User: The target is ImmR, a bacterial helix-turn-helix transcriptional regulator. The site combines helical surfaces with several loops, and the binder is a helical miniprotein of 94 residues.

Target sequence: MIIRSNLKEVRQDHDITQQEVAAILGVAQNTYSQYENGKIELTAPVLIQLADYYQVSIDYLLGHAGTGRTGNSNMTIMDTRMRELREDRDLSQAQVAKILNCDQSLYSKYERGQRELPLRFALLLADYYHVSLDYLMCRTTKKEIAL

Starting binder sequence: GGEEDEERRRDRRILEALYYMYLLARDMIYSIKDARRTGQPPDELAAILRRLLARFDAAVEEAEKEPAFEDFFDARARIFLMAKTARQSLAELE

Structure prediction before any mutation:
Amino acid sequence: MIIRSNLKEVRQDHDITQQEVAAILGVAQNTYSQYENGKIELTAPVLIQLADYYQVSIDYLLGHAGTGRTGNSNMTIMDTRMRELREDRDLSQAQVAKILNCDQSLYSKYERGQRELPLRFALLLADYYHVSLDYLMCRTTKKEIAL
Amino acid sequence: GGEEDEERRRDRRILEALYYMYLLARDMIYSIKDARRTGQPPDELAAILRRLLARFDAAVEEAEKEPAFEDFFDARARIFLMAKTARQSLAELE
Repeated sequence: MIIRSNLKEVRQDHDITQQEVAAILGVAQNTYSQYENGKIELTAPVLIQLADYYQVSIDYLLGHAGTGRTGNSNMTIMDTRMRELREDRDLSQAQVAKILNCDQSLYSKYERGQRELPLRFALLLADYYHVSLDYLMCRTTKKEIAL
Repeated sequence: GGEEDEERRRDRRILEALYYMYLLARDMIYSIKDARRTGQPPDELAAILRRLLARFDAAVEEAEKEPAFEDFFDARARIFLMAKTARQSLAELE
């Protein structure tokens, strides 16, 4: 799966520097530059912070056909629906870890918020559960099915 | 059971504390950006940053009483760097 982003374009449309965005995210400027150039993988919380700052959807940031219009501004970026969605489907953490092809102990850390969920895993979970990234990451209460 | 439930409640408290710290740090960064855009007087910005940093530092002190707080590496590191940026900006105003 090729994960593309609109980060540079959206930043330039808002006339701000990489250093300013890095400050918003709490990362070094070089780290943000690497996110923007695709040299390191984005995480779901980073995308949510950017979506909140720019007031756009995560789909828009990923370069998907969507609007620049913001979704619901749910500010609970530390909460996810990973546990809720898993338990609603009677899945164990081990079963979800197999879906992601990662260790159960690592999955547990993502679910508990001890580690930030990589974008590739967020996309796999959203696809598996048939929800949007915004719903998975508590940015909206509207259940939307991912295509 | 009961041990896992207690661990989950502890984790929830930690996440809530981290979210509170994040909101304070975000307000610091947004205040700096807004001051540059509007030309806000340096003394007014400094007063805002002092109040937010005092609340941030108090929240960190409270959260550090829980040893498990150290296990939340990624969010903690990013939130603290946001606050460090704001503290550096405050030092430049003084």

How do they fit together?

Expert: All structures and binding outcomes here are predictions from modeled complexes, with nothing measured. The binder mainly uses its first and fourth helices, which meet the target around Ala23 to Val27, Gln49 to Tyr53, Met75 to Arg83, and Arg112 to Glu116. Each step mutates the best design so far, the incumbent, and is judged against it.

User: What is the verdict on p.Phe72Tyr/p.Met82Leu?

Expert: Detrimental, by prediction, so the starting design stays. Binder Phe72 rests against target Gly113 and Gln114, and binder Met82 against target Leu25 and Gly26. The mutations add a hydroxyl to the ring and replace a flexible chain with a branched one. The variant has no reliable placement, and neither mutation can be blamed alone.

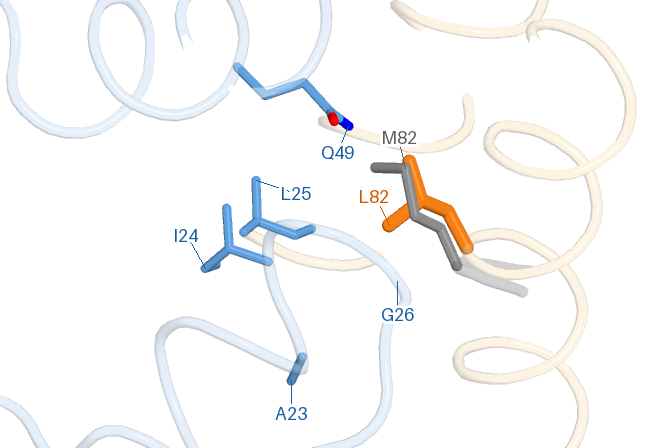
The p.Met82Leu mutation, with the old side chain gray, the new one orange, and target residues including Leu25 and Gly26 blue. Each close-up shows one of several predicted models, with close polar atoms joined by dashes; the text counts only contacts that most of the models share.

User: Does the p.Tyr19Gln variant show enhanced affinity over the incumbent?

Expert: Yes, predicted affinity is greatly enhanced, and it becomes the incumbent. On the binder's first helix, Tyr19 hydrogen-bonds to the backbone of target Met75 and Thr76. Glutamine instead bonds to target Thr76 and the backbone of Ile77, while binder Leu18 gains contact with target Met78. The slimmer amide may let the helix settle more snugly against this loop.

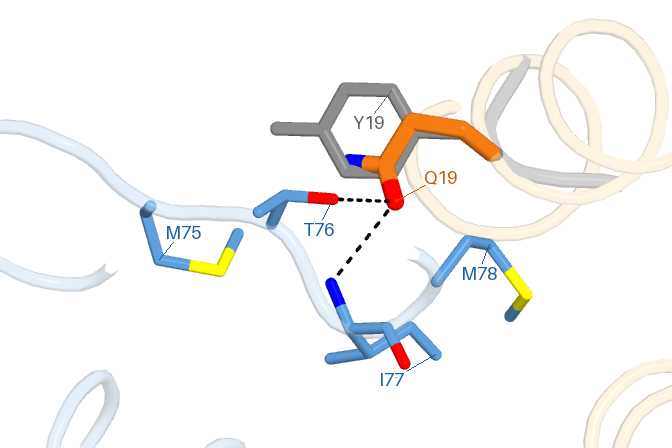
The p.Tyr19Gln mutation beside target Met75, Thr76, Ile77 and Met78.

User: Is p.Phe72Gln/p.Thr85Leu a neutral change as far as binding goes?

Expert: No, it is predicted to be highly detrimental. The binder gives up the ring that lies against target Gly113 and Gln114, while its Thr85, which only grazes target Ala23, becomes larger and nonpolar. Lost packing or added bulk could be responsible, but the modeled complex is too uncertain to tell.

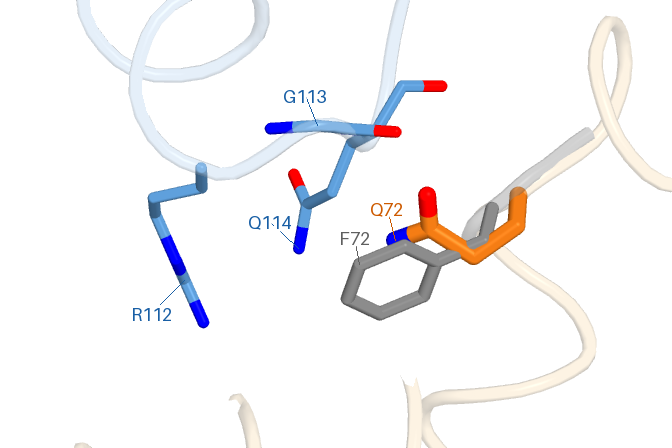
The p.Phe72Gln mutation, overlaid on the incumbent's pose, near target Arg112, Gly113 and Gln114.

User: And the verdict on p.Asp11Arg?

Expert: Strongly detrimental in the prediction. Asp11, on the binder's first helix, forms a salt bridge with target Arg112. No dependable pose emerges for the variant, but reversing the charge probably turns that attraction into repulsion, especially with binder Arg10 already close to the same target arginine.

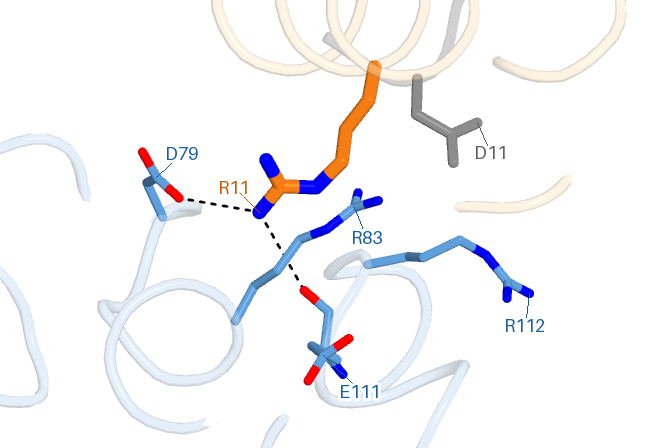
The p.Asp11Arg mutation with target Asp79, Arg83, Glu111 and Arg112.

User: Does p.Arg8Lys enhance affinity over the incumbent?

Expert: No, predicted affinity is diminished. Binder Arg8 lies against target Arg83 despite their like charges, and forms a salt bridge with target Glu87. Lysine keeps the positive neighbor but loses the bridge. Its shorter reach seems to leave the electrostatic cost in place without the compensation.

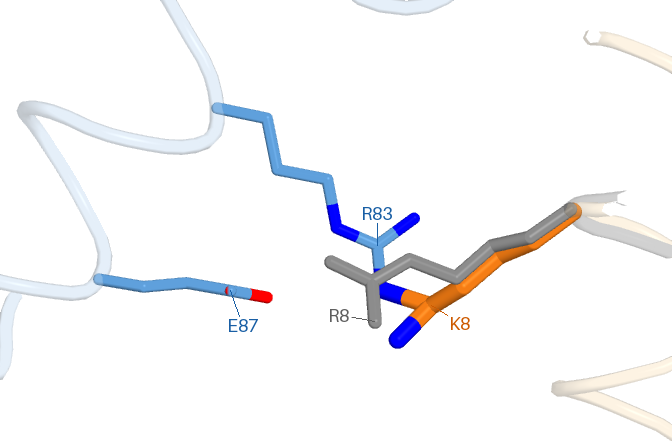
The p.Arg8Lys mutation beside target Arg83 and Glu87.

User: Is p.Leu15Met neutral for binding?

Expert: Yes, it is predicted to be neutral, and the incumbent keeps leucine. Either side chain reaches from the binder's first helix to target Met78. Both are nonpolar and similar in size, so they plausibly cover that methionine about equally well.

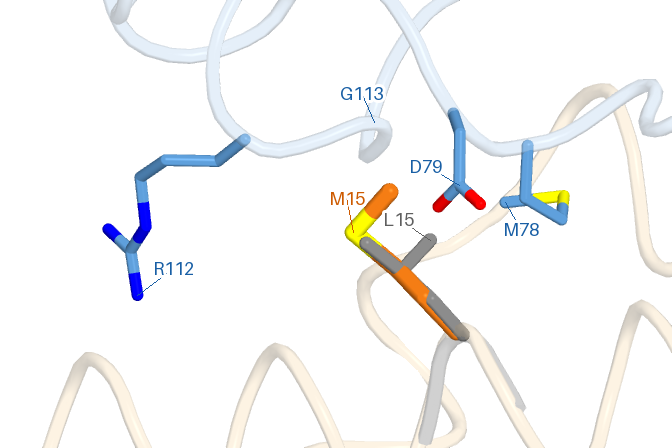
The p.Leu15Met mutation among target Met78, Asp79, Arg112 and Gly113.

User: What is the verdict on p.Asp71Glu/p.Leu81Asn?

Expert: Neutral, as modeled, so neither is kept. Binder Glu71 retains the contact with target Gln114 and adds a hydrogen bond to it. Binder Asn81 bonds to the backbone of target Gly26 but loses leucine's contact with Val27. Binder Gln19 also gains a bond to the backbone of target Met75. The new bonds may only repay the lost packing and the cost of stripping water from polar groups.

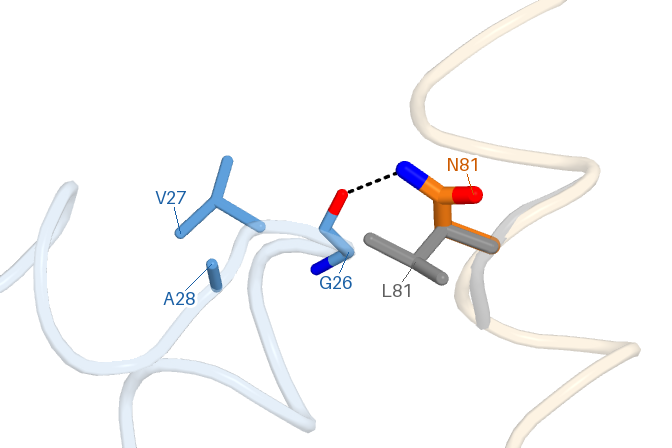
The p.Leu81Asn mutation beside target Gly26, Val27 and Ala28.

User: Does the p.Leu18Pro variant bind more tightly than the incumbent?

Expert: No, its computed binding is far weaker. Binder Leu18 sits within the first helix and touches target Met78. Proline lacks the backbone hydrogen needed for helical bonding, so it may distort the helix as well as remove that contact. The variant cannot be placed with confidence.

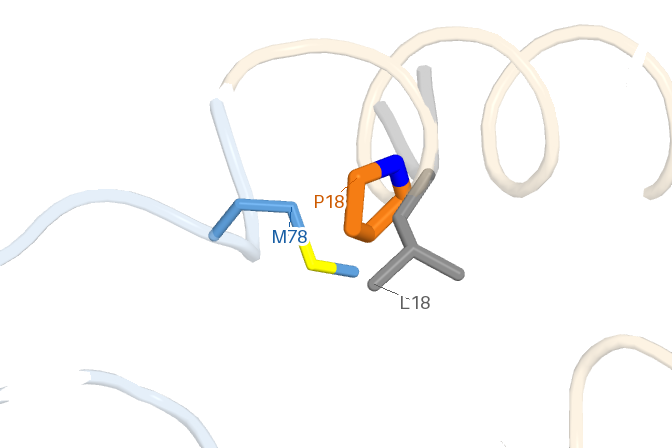
The p.Leu18Pro mutation, overlaid on the incumbent's pose, near target Met78.

User: Is p.Met82Tyr a neutral change?

Expert: No, the prediction is severely detrimental. Met82, on the binder's fourth helix, fits against target Leu25 and Gly26, and the tyrosine variant has no trustworthy pose. This spot may need a slender, flexible chain. That would also fit the earlier leucine result, although another mutation accompanies that one.

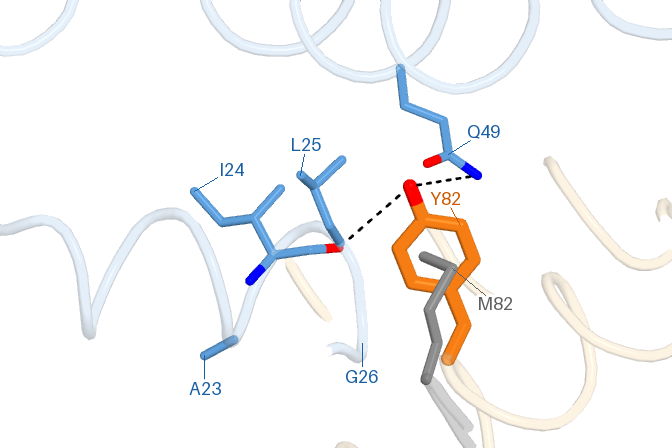
The p.Met82Tyr mutation with target Ala23 to Gly26 and Gln49.

User: Your verdict on p.Glu7Gln?

Expert: Neutral by prediction, so glutamate stays. Near the start of the binder's first helix, Glu7 lies against target Arg112 and forms a salt bridge with it. Glutamine keeps the contact and offers a hydrogen bond instead. A charge seems dispensable here, perhaps because binder Asp11 already pairs with that arginine.

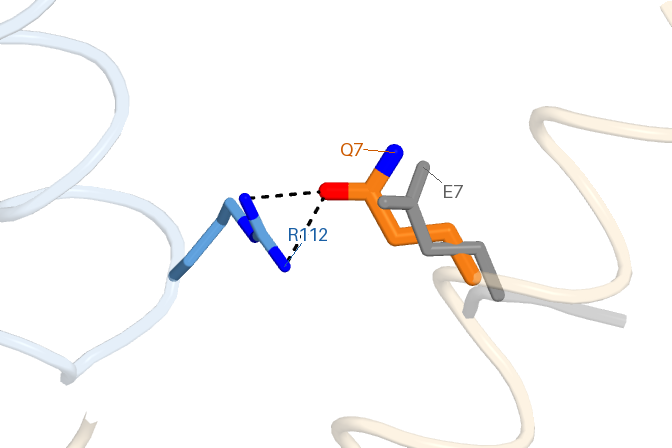
The p.Glu7Gln mutation beside target Arg112.

User: Does p.Leu81Phe show enhanced affinity over the incumbent?

Expert: No, predicted affinity is comparable, and leucine remains. From the binder's fourth helix, phenylalanine covers target Gly26 and Val27 as leucine does, and extends to Ala28. Elsewhere, binder Tyr30 gains contact with target Ile24, while binder Lys33 loses its salt bridge to target Glu20. The gains and the loss may cancel.

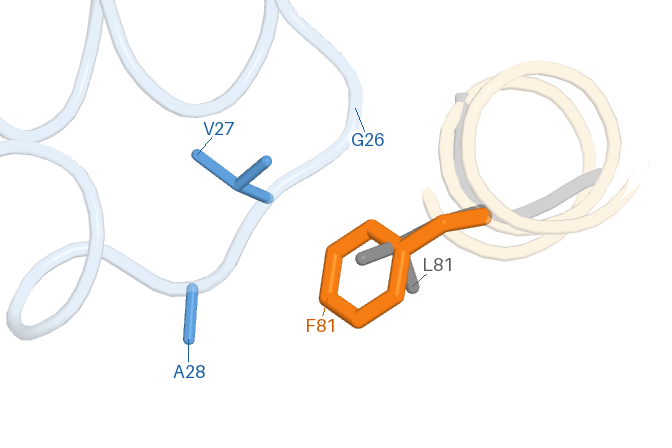
The p.Leu81Phe mutation beside target Gly26, Val27 and Ala28.

User: Is p.Arg78Gly neutral as far as binding goes?

Expert: No, it is expected to be very detrimental. Arg78, on the binder's fourth helix, ties several parts of the target together. It lies against Gly26, Val27 and Val46, hydrogen-bonds to Gln49 and the Leu25 backbone, and forms a salt bridge with Glu116. Glycine has no side chain to do this and may also loosen the helix. The variant's placement is uncertain.

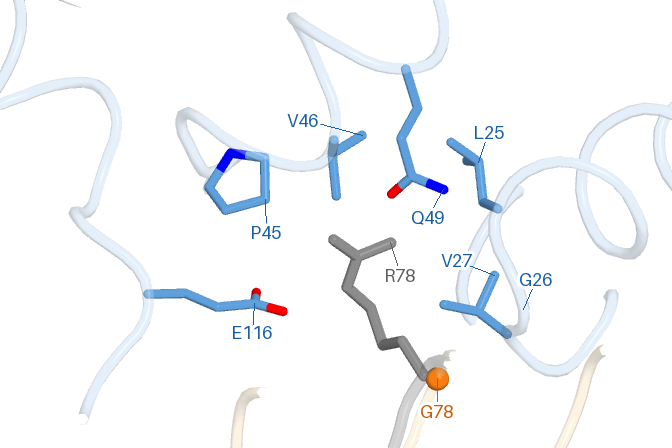
The p.Arg78Gly mutation with target residues including Leu25, Val46, Gln49 and Glu116.

User: What is the verdict on p.Arg78Leu/p.Met82Gly?

Expert: Strongly detrimental in the model, with no credible pose. Leucine suits a helix but cannot reproduce arginine's polar bonds to target Leu25, Gln49 and Glu116. Glycine at binder position 82 also removes the side chain that meets target Leu25 and Gly26. Both losses could matter, and their shares cannot be separated.

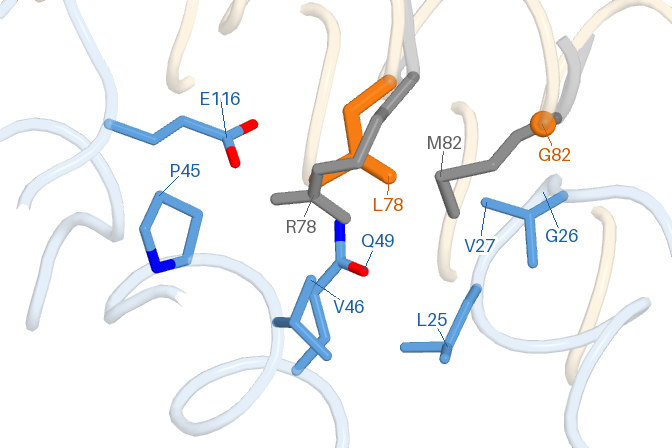
The p.Arg78Leu/p.Met82Gly mutations with target residues including Leu25, Gly26, Gln49 and Glu116.

User: Does p.Tyr22Met/p.Arg78Ile improve on the incumbent's affinity?

Expert: No, predicted affinity is sharply diminished. The binder loses the Tyr22 ring that meets target Gln49 and Ile77, and again has a nonpolar residue in place of Arg78. The new contacts cannot be read reliably. The result fits a need for arginine's reach and charge, though the tyrosine mutation may contribute.

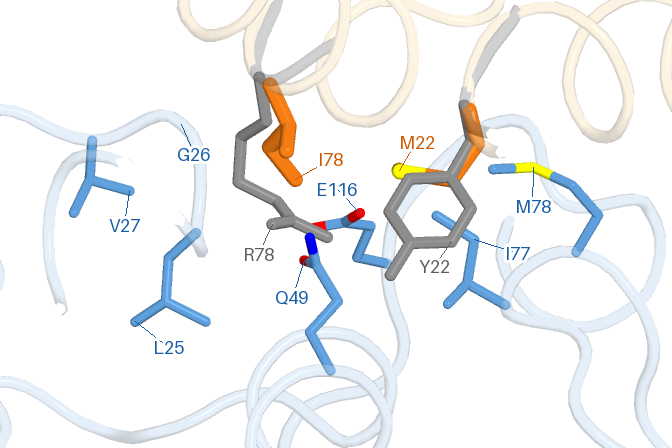
The p.Tyr22Met/p.Arg78Ile mutations, overlaid on the incumbent's pose, near target Gln49, Ile77 and Glu116.

User: Is p.Leu15Lys/p.Phe73Ile a neutral change for binding?

Expert: No, it is predicted to be beneficial, and both mutations join the incumbent. Binder Lys15 keeps leucine's contact with target Met78, presumably through its hydrocarbon stem. On the fourth helix, binder Phe73 only brushes target Gln114, whereas Ile73 makes a backbone-to-backbone hydrogen bond with it. Binder Gln19 gains a bond to the backbone of target Met75, and binder Ile79 now meets target Ile77. This suggests a subtle reseating, for which neither mutation can take sole credit.

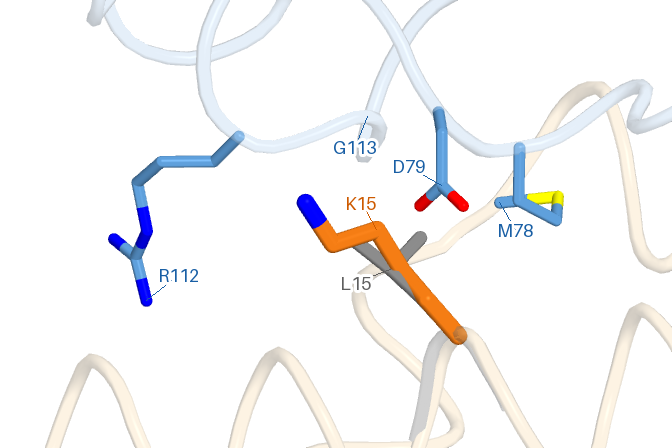
The p.Leu15Lys mutation among target Met78, Asp79, Arg112 and Gly113.

User: And the verdict on p.Asp74Glu?

Expert: Detrimental, as predicted. Either acid on the binder's fourth helix forms a salt bridge with target Arg115 and bonds to the backbone of Glu116. Glutamate, however, no longer lies snugly against Arg115. The backbone bond from binder Ile73 to target Gln114 also disappears, as does the contact of binder Tyr22 with target Met75. The extra methylene may nudge the partners apart.

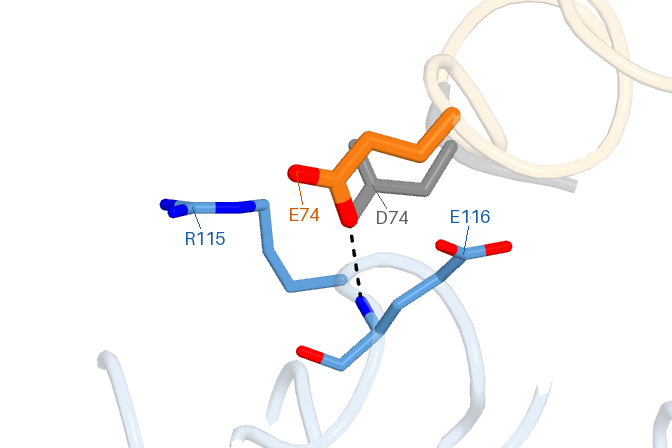
The p.Asp74Glu mutation beside target Arg115 and Glu116.

User: Does the p.Tyr22Arg/p.Phe72Trp variant show enhanced affinity?

Expert: No, its computed affinity is below the incumbent's. Binder Trp72 preserves phenylalanine's contacts and bonds to the backbone of target Gly113, while binder Lys15 bonds to that of target Arg112. But binder Tyr22 rests on target Gln49, Met75 and Ile77, and arginine only skims that area. Binder Gln19 loses its bond to target Ile77, and binder Arg26 and Lys33 lose their salt bridges to target Asp52 and Glu20. Together, the losses appear to outweigh the gains.

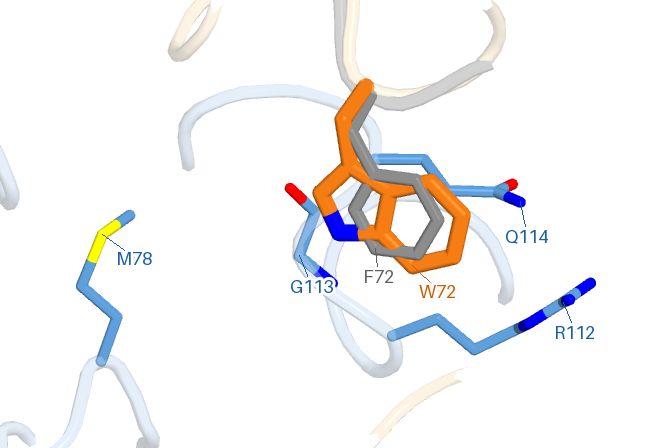
The p.Phe72Trp mutation with target Met78, Arg112, Gly113 and Gln114.

User: Is p.Lys33Ile neutral for binding?

Expert: No, it is modeled as beneficial and is kept. Lys33, on the binder's first helix, forms a salt bridge with target Glu20 and touches Tyr53. Isoleucine instead nestles against target Glu20 and Ile24, and binder Tyr30 gains a hydrogen bond to target Asp52. Nonpolar packing may be worth more here than a salt bridge that has to compete with water.

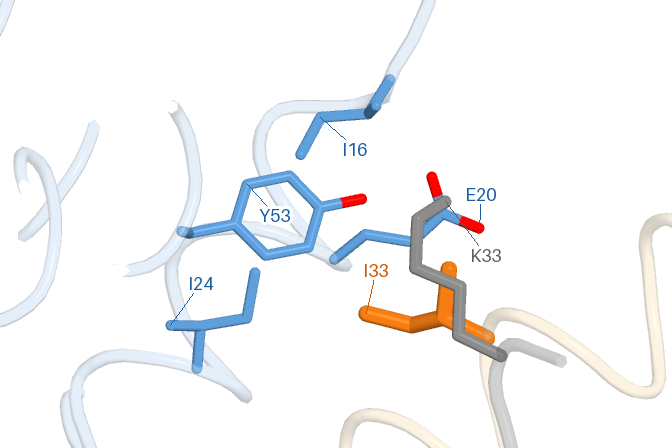
The p.Lys33Ile mutation among target Ile16, Glu20, Ile24 and Tyr53.

User: Which design is best overall?

Expert: The one carrying p.Leu15Lys/p.Tyr19Gln/p.Lys33Ile/p.Phe73Ile. Its predicted binding is far better than the starting design's, and its interface is modeled with confidence.

Its sequence: GGEEDEERRRDRRIKEALQYMYLLARDMIYSIIDARRTGQPPDELAAILRRLLARFDAAVEEAEKEPAFEDFIDARARIFLMAKTARQSLAELE

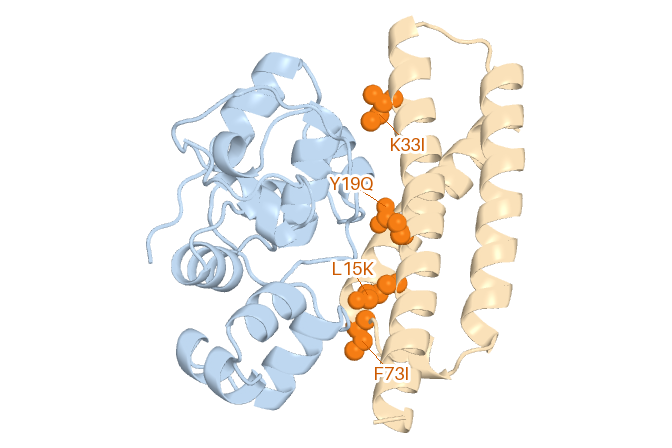
The whole final complex, with the target pale blue, the binder pale orange, and side chains that differ from the start as orange spheres.

User: What does this target want from a binder?

Expert: On the binder's first helix, the predictions favor Gln19 for hydrogen bonding to the target's Met75 to Ile77 loop, Asp11 opposite target Arg112, Arg8 within reach of target Glu87, and nonpolar Ile33 against target Ile24. On the fourth helix, they favor the short acid Asp74 beside target Arg115, the long, charged Arg78 linking target Leu25, Gln49 and Glu116, and flexible Met82 against target Leu25 and Gly26.

Binder Lys15 and Ile73 are favored as a pair. Tyr22 and Phe72 look worth keeping, though the evidence comes only from combined mutations. Binder positions 7, 15, 71 and 81 tolerate the alternatives tried.

The predictions argue against a positive charge at binder position 11, proline at 18, a bulky ring at 82, and stripping the polar head from 78. Even conservative swaps at 8 and 74 cost predicted affinity, and an added hydrogen bond need not help when other contacts are lost with it.